User: The target is preprotein translocase subunit SecB from Eubacterium callanderi.

Target sequence: MKMKNISECFKMDYQVFLDDVKYKKNEIHQKESCDITMHCYDYLKSEVIEDEFIQLKFTRELVFEPIKLFELSVTIGANLFLVDEVKSEINLSKIDLAKELSSANSEILGNLVSRASLIISQLTATSFGNAPIITPPTMFRKEL

Starting minibinder sequence: NRRHYIMKAKYEPDPKTGEMRIVFLETEKQSKRGGFTDAQIEALKKLPNVEMLPDDYEVDDVAQ

Computed backbone of the complex, before any changes:
């Protein structure tokens, strides 16, 4: 029987957890209208822990220019364990899960990114008299 | 495993309150699909097993 994709090798009952939040509101003296750009940086990392599971972490970082209104970074994690059916067939240390998931649309990555987007929207909801900042619920593929 | 994108906005005083606010610009590059640009939408269409859904479809169920 053929495995359909790498995400099907992991138990479905993983928990998504908030790993870290960094927020710094900068002192702003600008009082006149100006154009600004918000840069969004998405990072996906994976690490094999004690040959037992893969810890997957997604980070979304917001930075502004030319006025550095605030800096925000949110990291969401999950600990992923192989299903029993493949434990003897798959060597965790040979899997680069971050690379595998970032090259294909996956439910696991989507869950992490959507949670980060939600937290960002809540943290930004009242910062500048605005509606929350809504960032994409996906991590785009590099080749695009 | 990094990605970088931008969203353009104005930092301006609210005409009613005078408080400074961020107003994101709606352009054809930043479609109403949650601020995605046309390039981002076209990139999503190239992903295997991706189906573009109607504009009124609920795409973020994490907040449920």
């Amino acid at each position: 029987m053929k495995m359909k994709n790498i995400s099907e090798c992991f138990k479905m009952d993983y928990q998504v957890f908030l790993d870290d939040v960094k927020y710094k509101k900068n002192e702003i003296h600008q009082k006149e209208s100006c154009d600004i750009t918000m840069h969004c940086y998405d990072y996906l990392k994976s690490e094999v822990i004690e040959d037992e599971f893969i810890q997957l972490k997604f980070t979304r970082e917001l930075v502004f220019e030319p006025i550095k209104l605030f800096e925000l970074s949110v990291t969401i994690g999950a600990n992923l364990f192989l299903v029993d059916e493949v434990k003897s067939e798959i060597n965790l240390s040979k899997i680069d899960l971050a690379k595998e998931l970032s090259s294909a649309n996956s439910e696991i990555l989507g869950n992490l990114v959507s949670r980060a987007s939600l937290i960002i929207s809540q943290l930004t909801a009242t910062s500048f008299g605005n509606a929350p900042i809504i960032t994409p619920p996906t991590m785009f593929r590099k080749e695009l | 495993n990094r990605r970088h994108y931008i969203m353009k906005a104005k930092y301006e005083p609210d005409p009613k309150t005078g408080e400074m606010r961020i107003v994101f610009l709606e352009t054809e590059k930043q479609s109403k699909r949650g601020g995605f640009t046309d390039a981002q939408i076209e990139a999503l269409k190239k992903l295997p097993n991706v189906e573009m859904l109607p504009d009124d479809y609920e795409v973020d169920d994490v907040a449920q």

Reply: However plausible they seem, the structures and binding effects described here are computed predictions, not measurements.

User: Claim: the variant with proline in place of the binder's Lys10 binds better than the starting design. Agree or disagree?

Reply: Agree, it is predicted to bind far better and becomes the current lead. Lys10, in the first strand, forms a salt bridge with target Asp35, whereas proline only grazes Cys34 and Asp35. The binder shifts, bringing its Tyr5, Arg21 and Leu44 against target Arg141, Phe128 and Ile134, respectively, while its Arg3 loses some contacts. The gain may come from this repositioning.

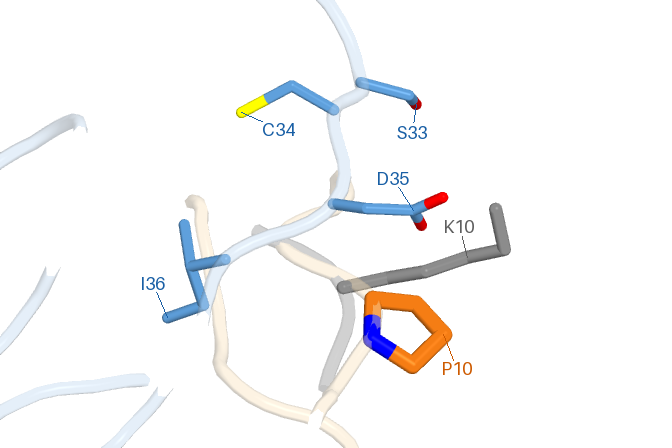
Proline (orange) in place of binder Lys10 (gray), with target Ser33, Cys34, Asp35 and Ile36 in blue. The close-ups each come from a single predicted structure, whose polar contacts are dashed; only those that persist from model to model count as bonds in the text.

User: Does the binder lose or gain affinity with phenylalanine in place of Tyr11 and tryptophan in place of Phe36?

Reply: It loses a great deal of predicted affinity, and no reliable complex emerges. In the current lead, Tyr11 nestles among target Ile28, Ile36, Leu69 and Phe128, while the loop residue Phe36 lies on target Ile134, Pro136 and Pro137. Both substitutions alter hydrophobic contacts, and either could be responsible.

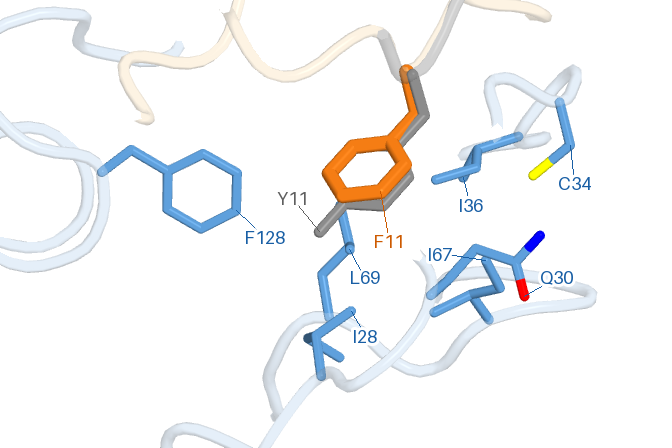
Phenylalanine in place of binder Tyr11, near target Ile28, Ile36, Leu69 and Phe128.

User: In the model, do valine in place of Phe24 and lysine in place of Ala63 tighten or loosen the complex?

Reply: They loosen the modelled complex sharply, leaving the binder's placement uncertain. Phe24, in the second strand, rests on target Met38 and Ile133, while Ala63 has no lasting target contact. Valine may be too short to replace the ring, though its effect is not isolated.

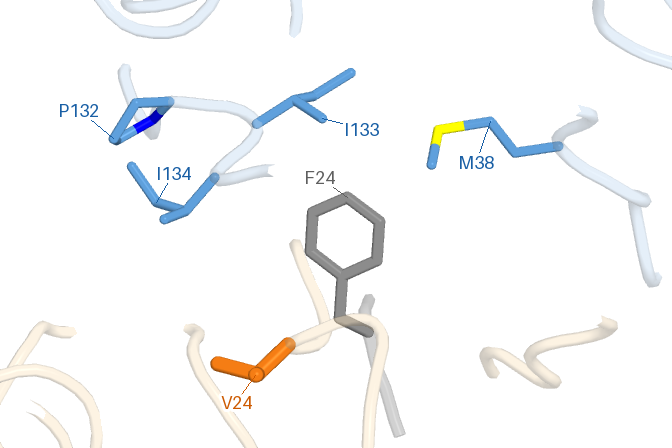
Valine in place of binder Phe24, overlaid on the earlier pose near target Met38 and Ile133.

User: Claim: serine in place of Asn1 improves on the current lead. Agree or disagree?

Reply: Disagree; it is predicted to bind far worse, with no dependable pose. Asn1 pairs with the backbone of target Leu44, hydrogen-bonds to that of Ala98 and touches Ser102. Serine could make similar bonds, so the contacts do not explain such a large loss.

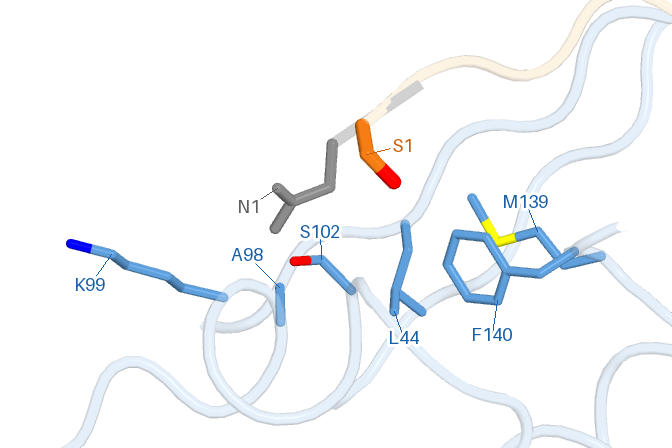
Serine in place of binder Asn1, near target Leu44, Ala98 and Ser102.

User: Is affinity lost or gained with tyrosine in place of Pro48?

Reply: Much of the predicted affinity is lost. Pro48 sits in a binder loop against target Ala131, and the variant cannot be placed with confidence. The loop may need proline's rigidity or lack room for an aromatic ring.

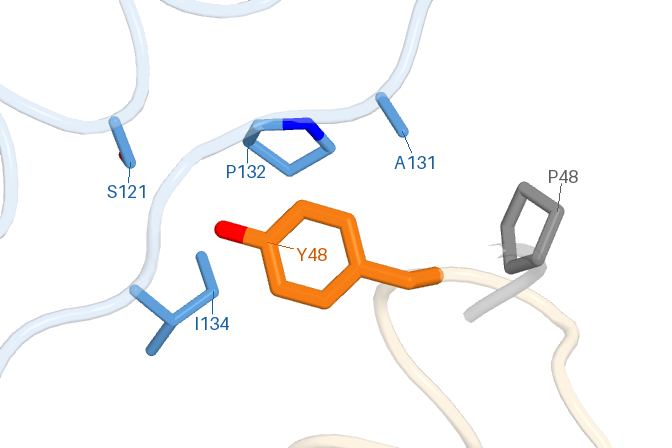
Tyrosine in place of binder Pro48, overlaid on the earlier pose near target Ala131, Pro132 and Ile134.

User: Does phenylalanine in place of Tyr5 tighten or loosen the complex?

Reply: It loosens the computed complex greatly, and no clear binding mode remains. Tyr5 pairs with the backbone of target Cys40 and lies against Pro136 and Arg141. Only the hydroxyl is removed, suggesting that a polar tip matters here; in the starting design, Tyr5 hydrogen-bonds to target Arg60.

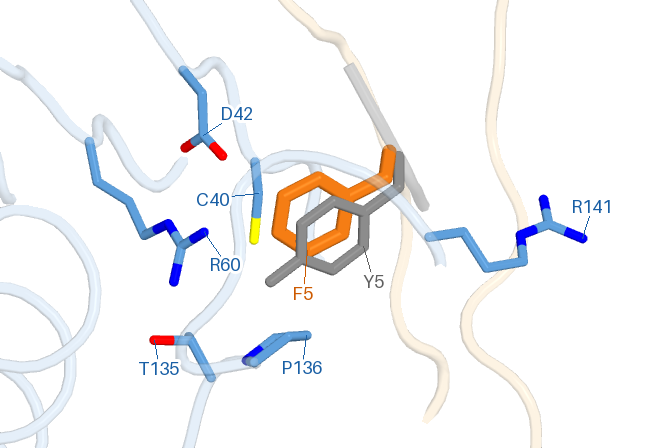
Phenylalanine in place of binder Tyr5, near target Cys40, Arg60, Pro136 and Arg141.

User: Claim: glutamine in place of Arg21 with tyrosine in place of Phe24 makes a better binder. Agree or disagree?

Reply: Disagree; predicted binding is far worse, and the pose is unresolved. Arg21 leans on target Phe128, and Phe24 on target Met38 and Ile133. Shortening the former or adding a hydroxyl to the latter could disturb the second strand's nonpolar packing.

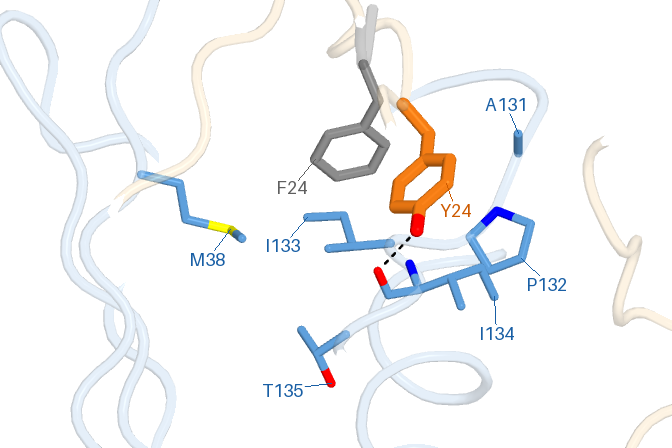
Tyrosine in place of binder Phe24, near target Met38 and Ile133.

User: Does the variant with methionine in place of Ala9 and tyrosine in place of Met20 lose or gain affinity?

Reply: It is predicted to lose heavily, with no convincing arrangement on the target. Ala9 pairs with the backbone of target Ile36, and Met20 touches target Lys31. Both replacements are bulkier, so crowding at either site is possible.

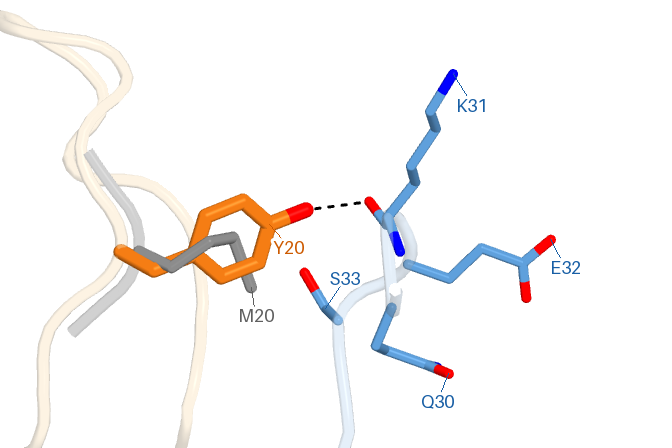
Tyrosine in place of binder Met20, near target Gln30, Lys31, Glu32 and Ser33.

User: Do phenylalanine in place of Ala9 and asparagine in place of Met20 tighten or loosen the complex?

Reply: They loosen it severely in the model, again without a trustworthy pose. This variant also puts a large side chain where the binder pairs with target Ile36. That hints that position 9 should stay small, but both variants also remove the methionine touching target Lys31.

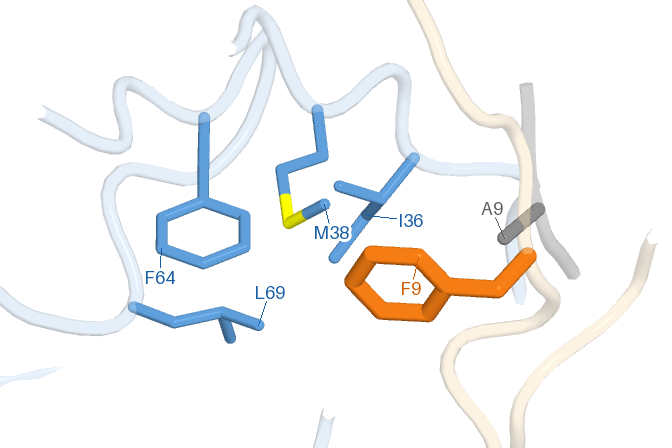
Phenylalanine in place of binder Ala9, near target Ile36, Met38, Phe64 and Leu69.

User: Claim: the variant with glutamate in place of Arg3 beats the current lead. Agree or disagree?

Reply: Disagree; it is expected to bind far worse and finds no settled position. Arg3 pairs with the backbone of target Asp42 and stretches across Met139 and Phe140. Glutamate is shorter and might be repelled by Asp42.

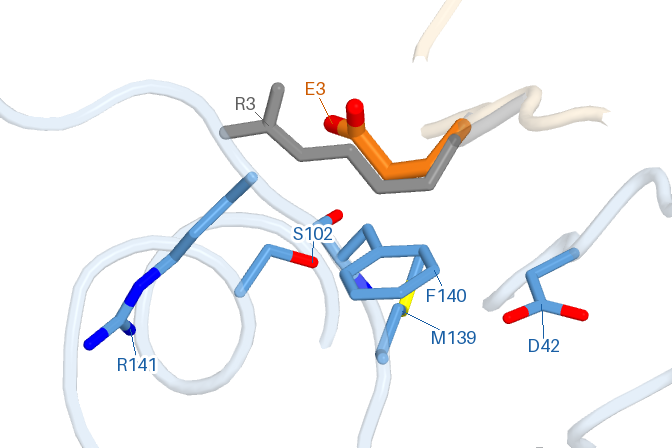
Glutamate in place of binder Arg3, near target Asp42, Met139 and Phe140.

User: Is affinity lost or gained with valine in place of Lys29 and tyrosine in place of Asp61?

Reply: Computed affinity falls steeply, and the complex is poorly defined. Lys29, in the first helix, touches target Leu144, while Asp61, in the fourth strand, forms a salt bridge with target Arg141. Losing that charge pair is a plausible cause, but so is valine's poor fit to helices.

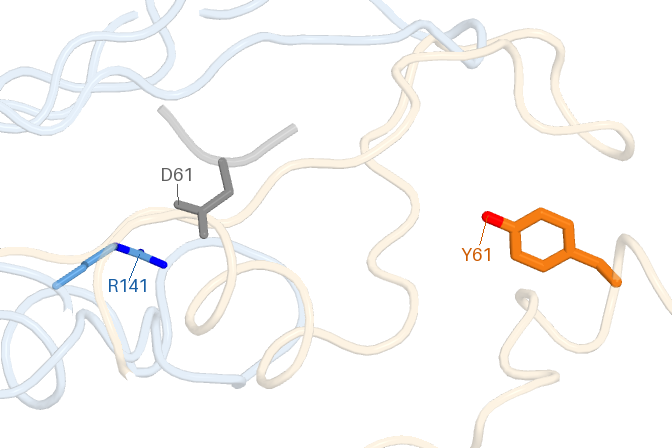
Tyrosine in place of binder Asp61, overlaid on the earlier pose near target Arg141.

User: Do tyrosine in place of Arg3 and leucine in place of Arg21 tighten or loosen the complex?

Reply: They loosen the predicted complex greatly, so the current lead still carries only Pro10. Arg3 contacts target Met139 and Phe140, and Arg21 contacts target Phe128. The replacements could suit such nonpolar partners, and without a reliable pose the loss goes unexplained.

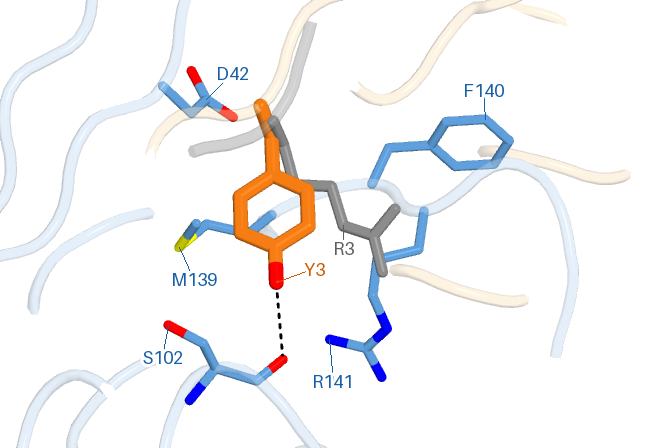
Tyrosine in place of binder Arg3, near target Asp42, Met139 and Phe140.

User: Claim: lysine in place of Pro10 with phenylalanine in place of Tyr11 gives a better binder. Agree or disagree?

Reply: Agree, it is predicted to bind better and becomes the current lead. Phe11 keeps tyrosine's contacts, including backbone pairing with target Cys34, and adds target Ile67. Lys10 only brushes the target, and binder Arg21 and Ile22 give up some packing.

With Lys10 restored, Phe11 is the only difference from the starting design, so it accounts for the gain over that design, probably because this largely hydrophobic pocket prefers a ring without a hydroxyl. Its earlier failure may therefore reflect the accompanying Trp36 or Pro10.

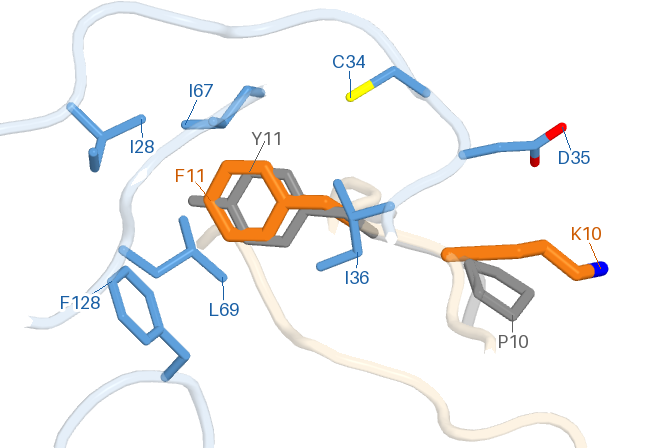
Phenylalanine in place of binder Tyr11 and lysine in place of Pro10, near target Cys34, Asp35, Ile67 and Phe128.

User: Does valine in place of Ala63 lose or gain affinity relative to the current lead?

Reply: It loses a lot of predicted affinity. Neither residue holds a contact with the target from this spot in the fourth strand. Elsewhere, binder Phe11 leaves target Ile67, and binder Gly34 and Asn49 lose hydrogen bonds to target Thr138 and Pro132, although Lys10 regains its salt bridge. The effect appears indirect, and its cause is unclear.

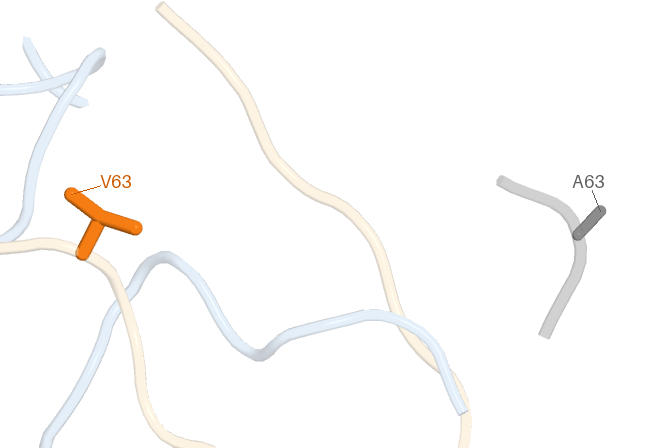
Valine in place of binder Ala63, with the old binder overlaid on the new pose and no target residue close enough to draw.

User: Do tyrosine in place of Arg3 and arginine in place of Phe36 tighten or loosen the complex?

Reply: They loosen the modelled complex by a wide margin. Tyr3 keeps the pairing with target Asp42 and adds contacts with Ser102 and Phe140. Arg36, however, abandons the target stretch from Ile134 to Pro137 that phenylalanine covers. The binder shifts, and its Leu44 leaves target Ile134. Putting a charge at this mostly nonpolar patch seems the likelier problem, though neither substitution appears alone.

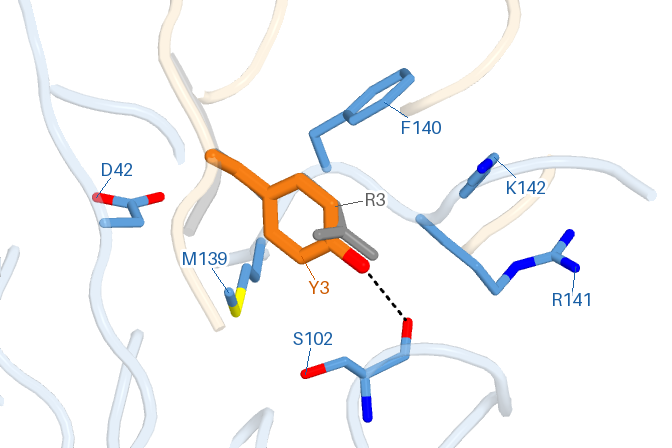
Tyrosine in place of binder Arg3, near target Asp42, Ser102, Met139 and Phe140.

User: Claim: phenylalanine in place of Arg2 with tyrosine in place of Phe24 improves binding. Agree or disagree?

Reply: Disagree; computed binding is far worse. Phe2 lies against target Tyr41 and Tyr43 just as arginine does. Tyr24 keeps target Ile133 but loses Met38, and binder Gly34 loses its bond to target Thr138. The hydroxyl may suit this hydrophobic site poorly, although removing Arg2's charge could also matter.

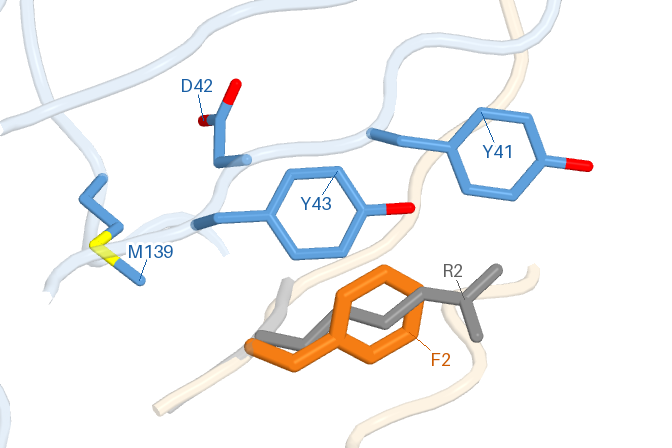
Phenylalanine in place of binder Arg2, near target Tyr41 and Tyr43.

User: Is affinity lost or gained with serine in place of Asn1 and tyrosine in place of Ile6?

Reply: Predicted affinity is gained, and this variant becomes the current lead. Ser1 retains the contacts with target Leu44 and Ser102 and adds a hydrogen bond to the Ala98 backbone. Tyr6 spans target Thr37 and His39, where isoleucine reaches only His39. In the first helix, Lys29 now meets target Leu144, and Arg33 pairs with the backbone of target Lys142.

The broad ring may cover the target strand better, but the credit cannot be divided. Ser1 fares badly on the design with Pro10 and Tyr11, so its value may depend on context.

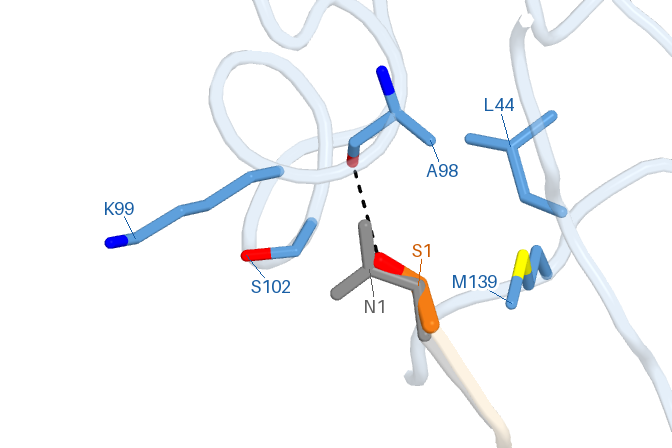
Serine in place of binder Asn1, near target Leu44, Ala98 and Ser102.

User: Do methionine in place of Ala9 and tyrosine in place of Val62 tighten or loosen the complex?

Reply: They loosen the predicted complex. Met9 keeps alanine's contacts with target Ile36 and also reaches Met38 and Phe64, while binder position 62 has no persistent target contact before or after. The added packing does not explain the loss; strain at position 9 or an effect of Tyr62 on the fold might.

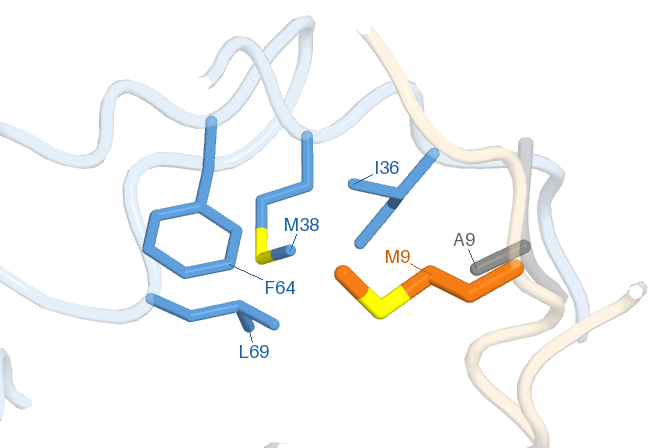
Methionine in place of binder Ala9, near target Ile36, Met38, Phe64 and Leu69.

User: Which design is best overall?

Reply: It is the one with serine in place of Asn1, tyrosine in place of Ile6 and phenylalanine in place of Tyr11. It is predicted to bind far better than the starting design, with a confidently modelled interface.

Final sequence: SRRHYYMKAKFEPDPKTGEMRIVFLETEKQSKRGGFTDAQIEALKKLPNVEMLPDDYEVDDVAQ

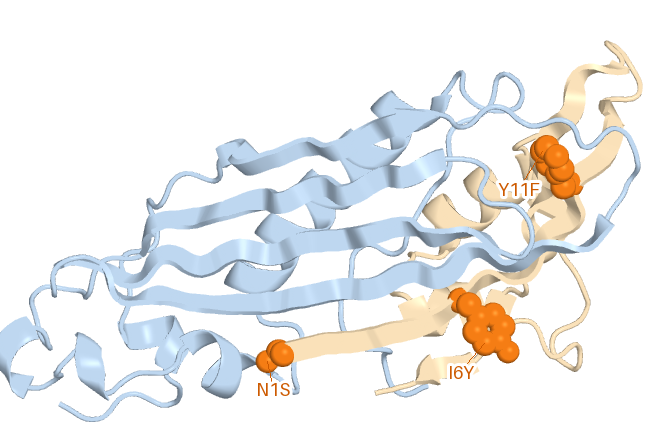
The whole final complex, with the target pale blue, the binder pale orange and the side chains that differ from the start as orange spheres.

User: What does this target want from a binder?

Reply: The predictions favor a first strand whose odd positions, 1 through 11, pair backbone to backbone with the target from Leu44 to Cys34. Along it, they favor phenylalanine at 11 for the pocket around target Ile67, Leu69 and Phe128, tyrosine at 5 near target Arg60, and arginine at 3 across target Met139 and Phe140. Ser1 and Tyr6 are favored as a pair. Beyond that strand, binder Ile22, Phe24, Phe36, Leu44 and Pro48 supply nonpolar packing, much of it on the target loop from Phe128 to Pro137.

Single substitutions argue against glutamate at 3, phenylalanine at 5, tyrosine at 48 and valine at 63. Enlarging Ala9 or replacing Phe24 or Phe36 also looks unfavorable, though that evidence comes only from paired substitutions.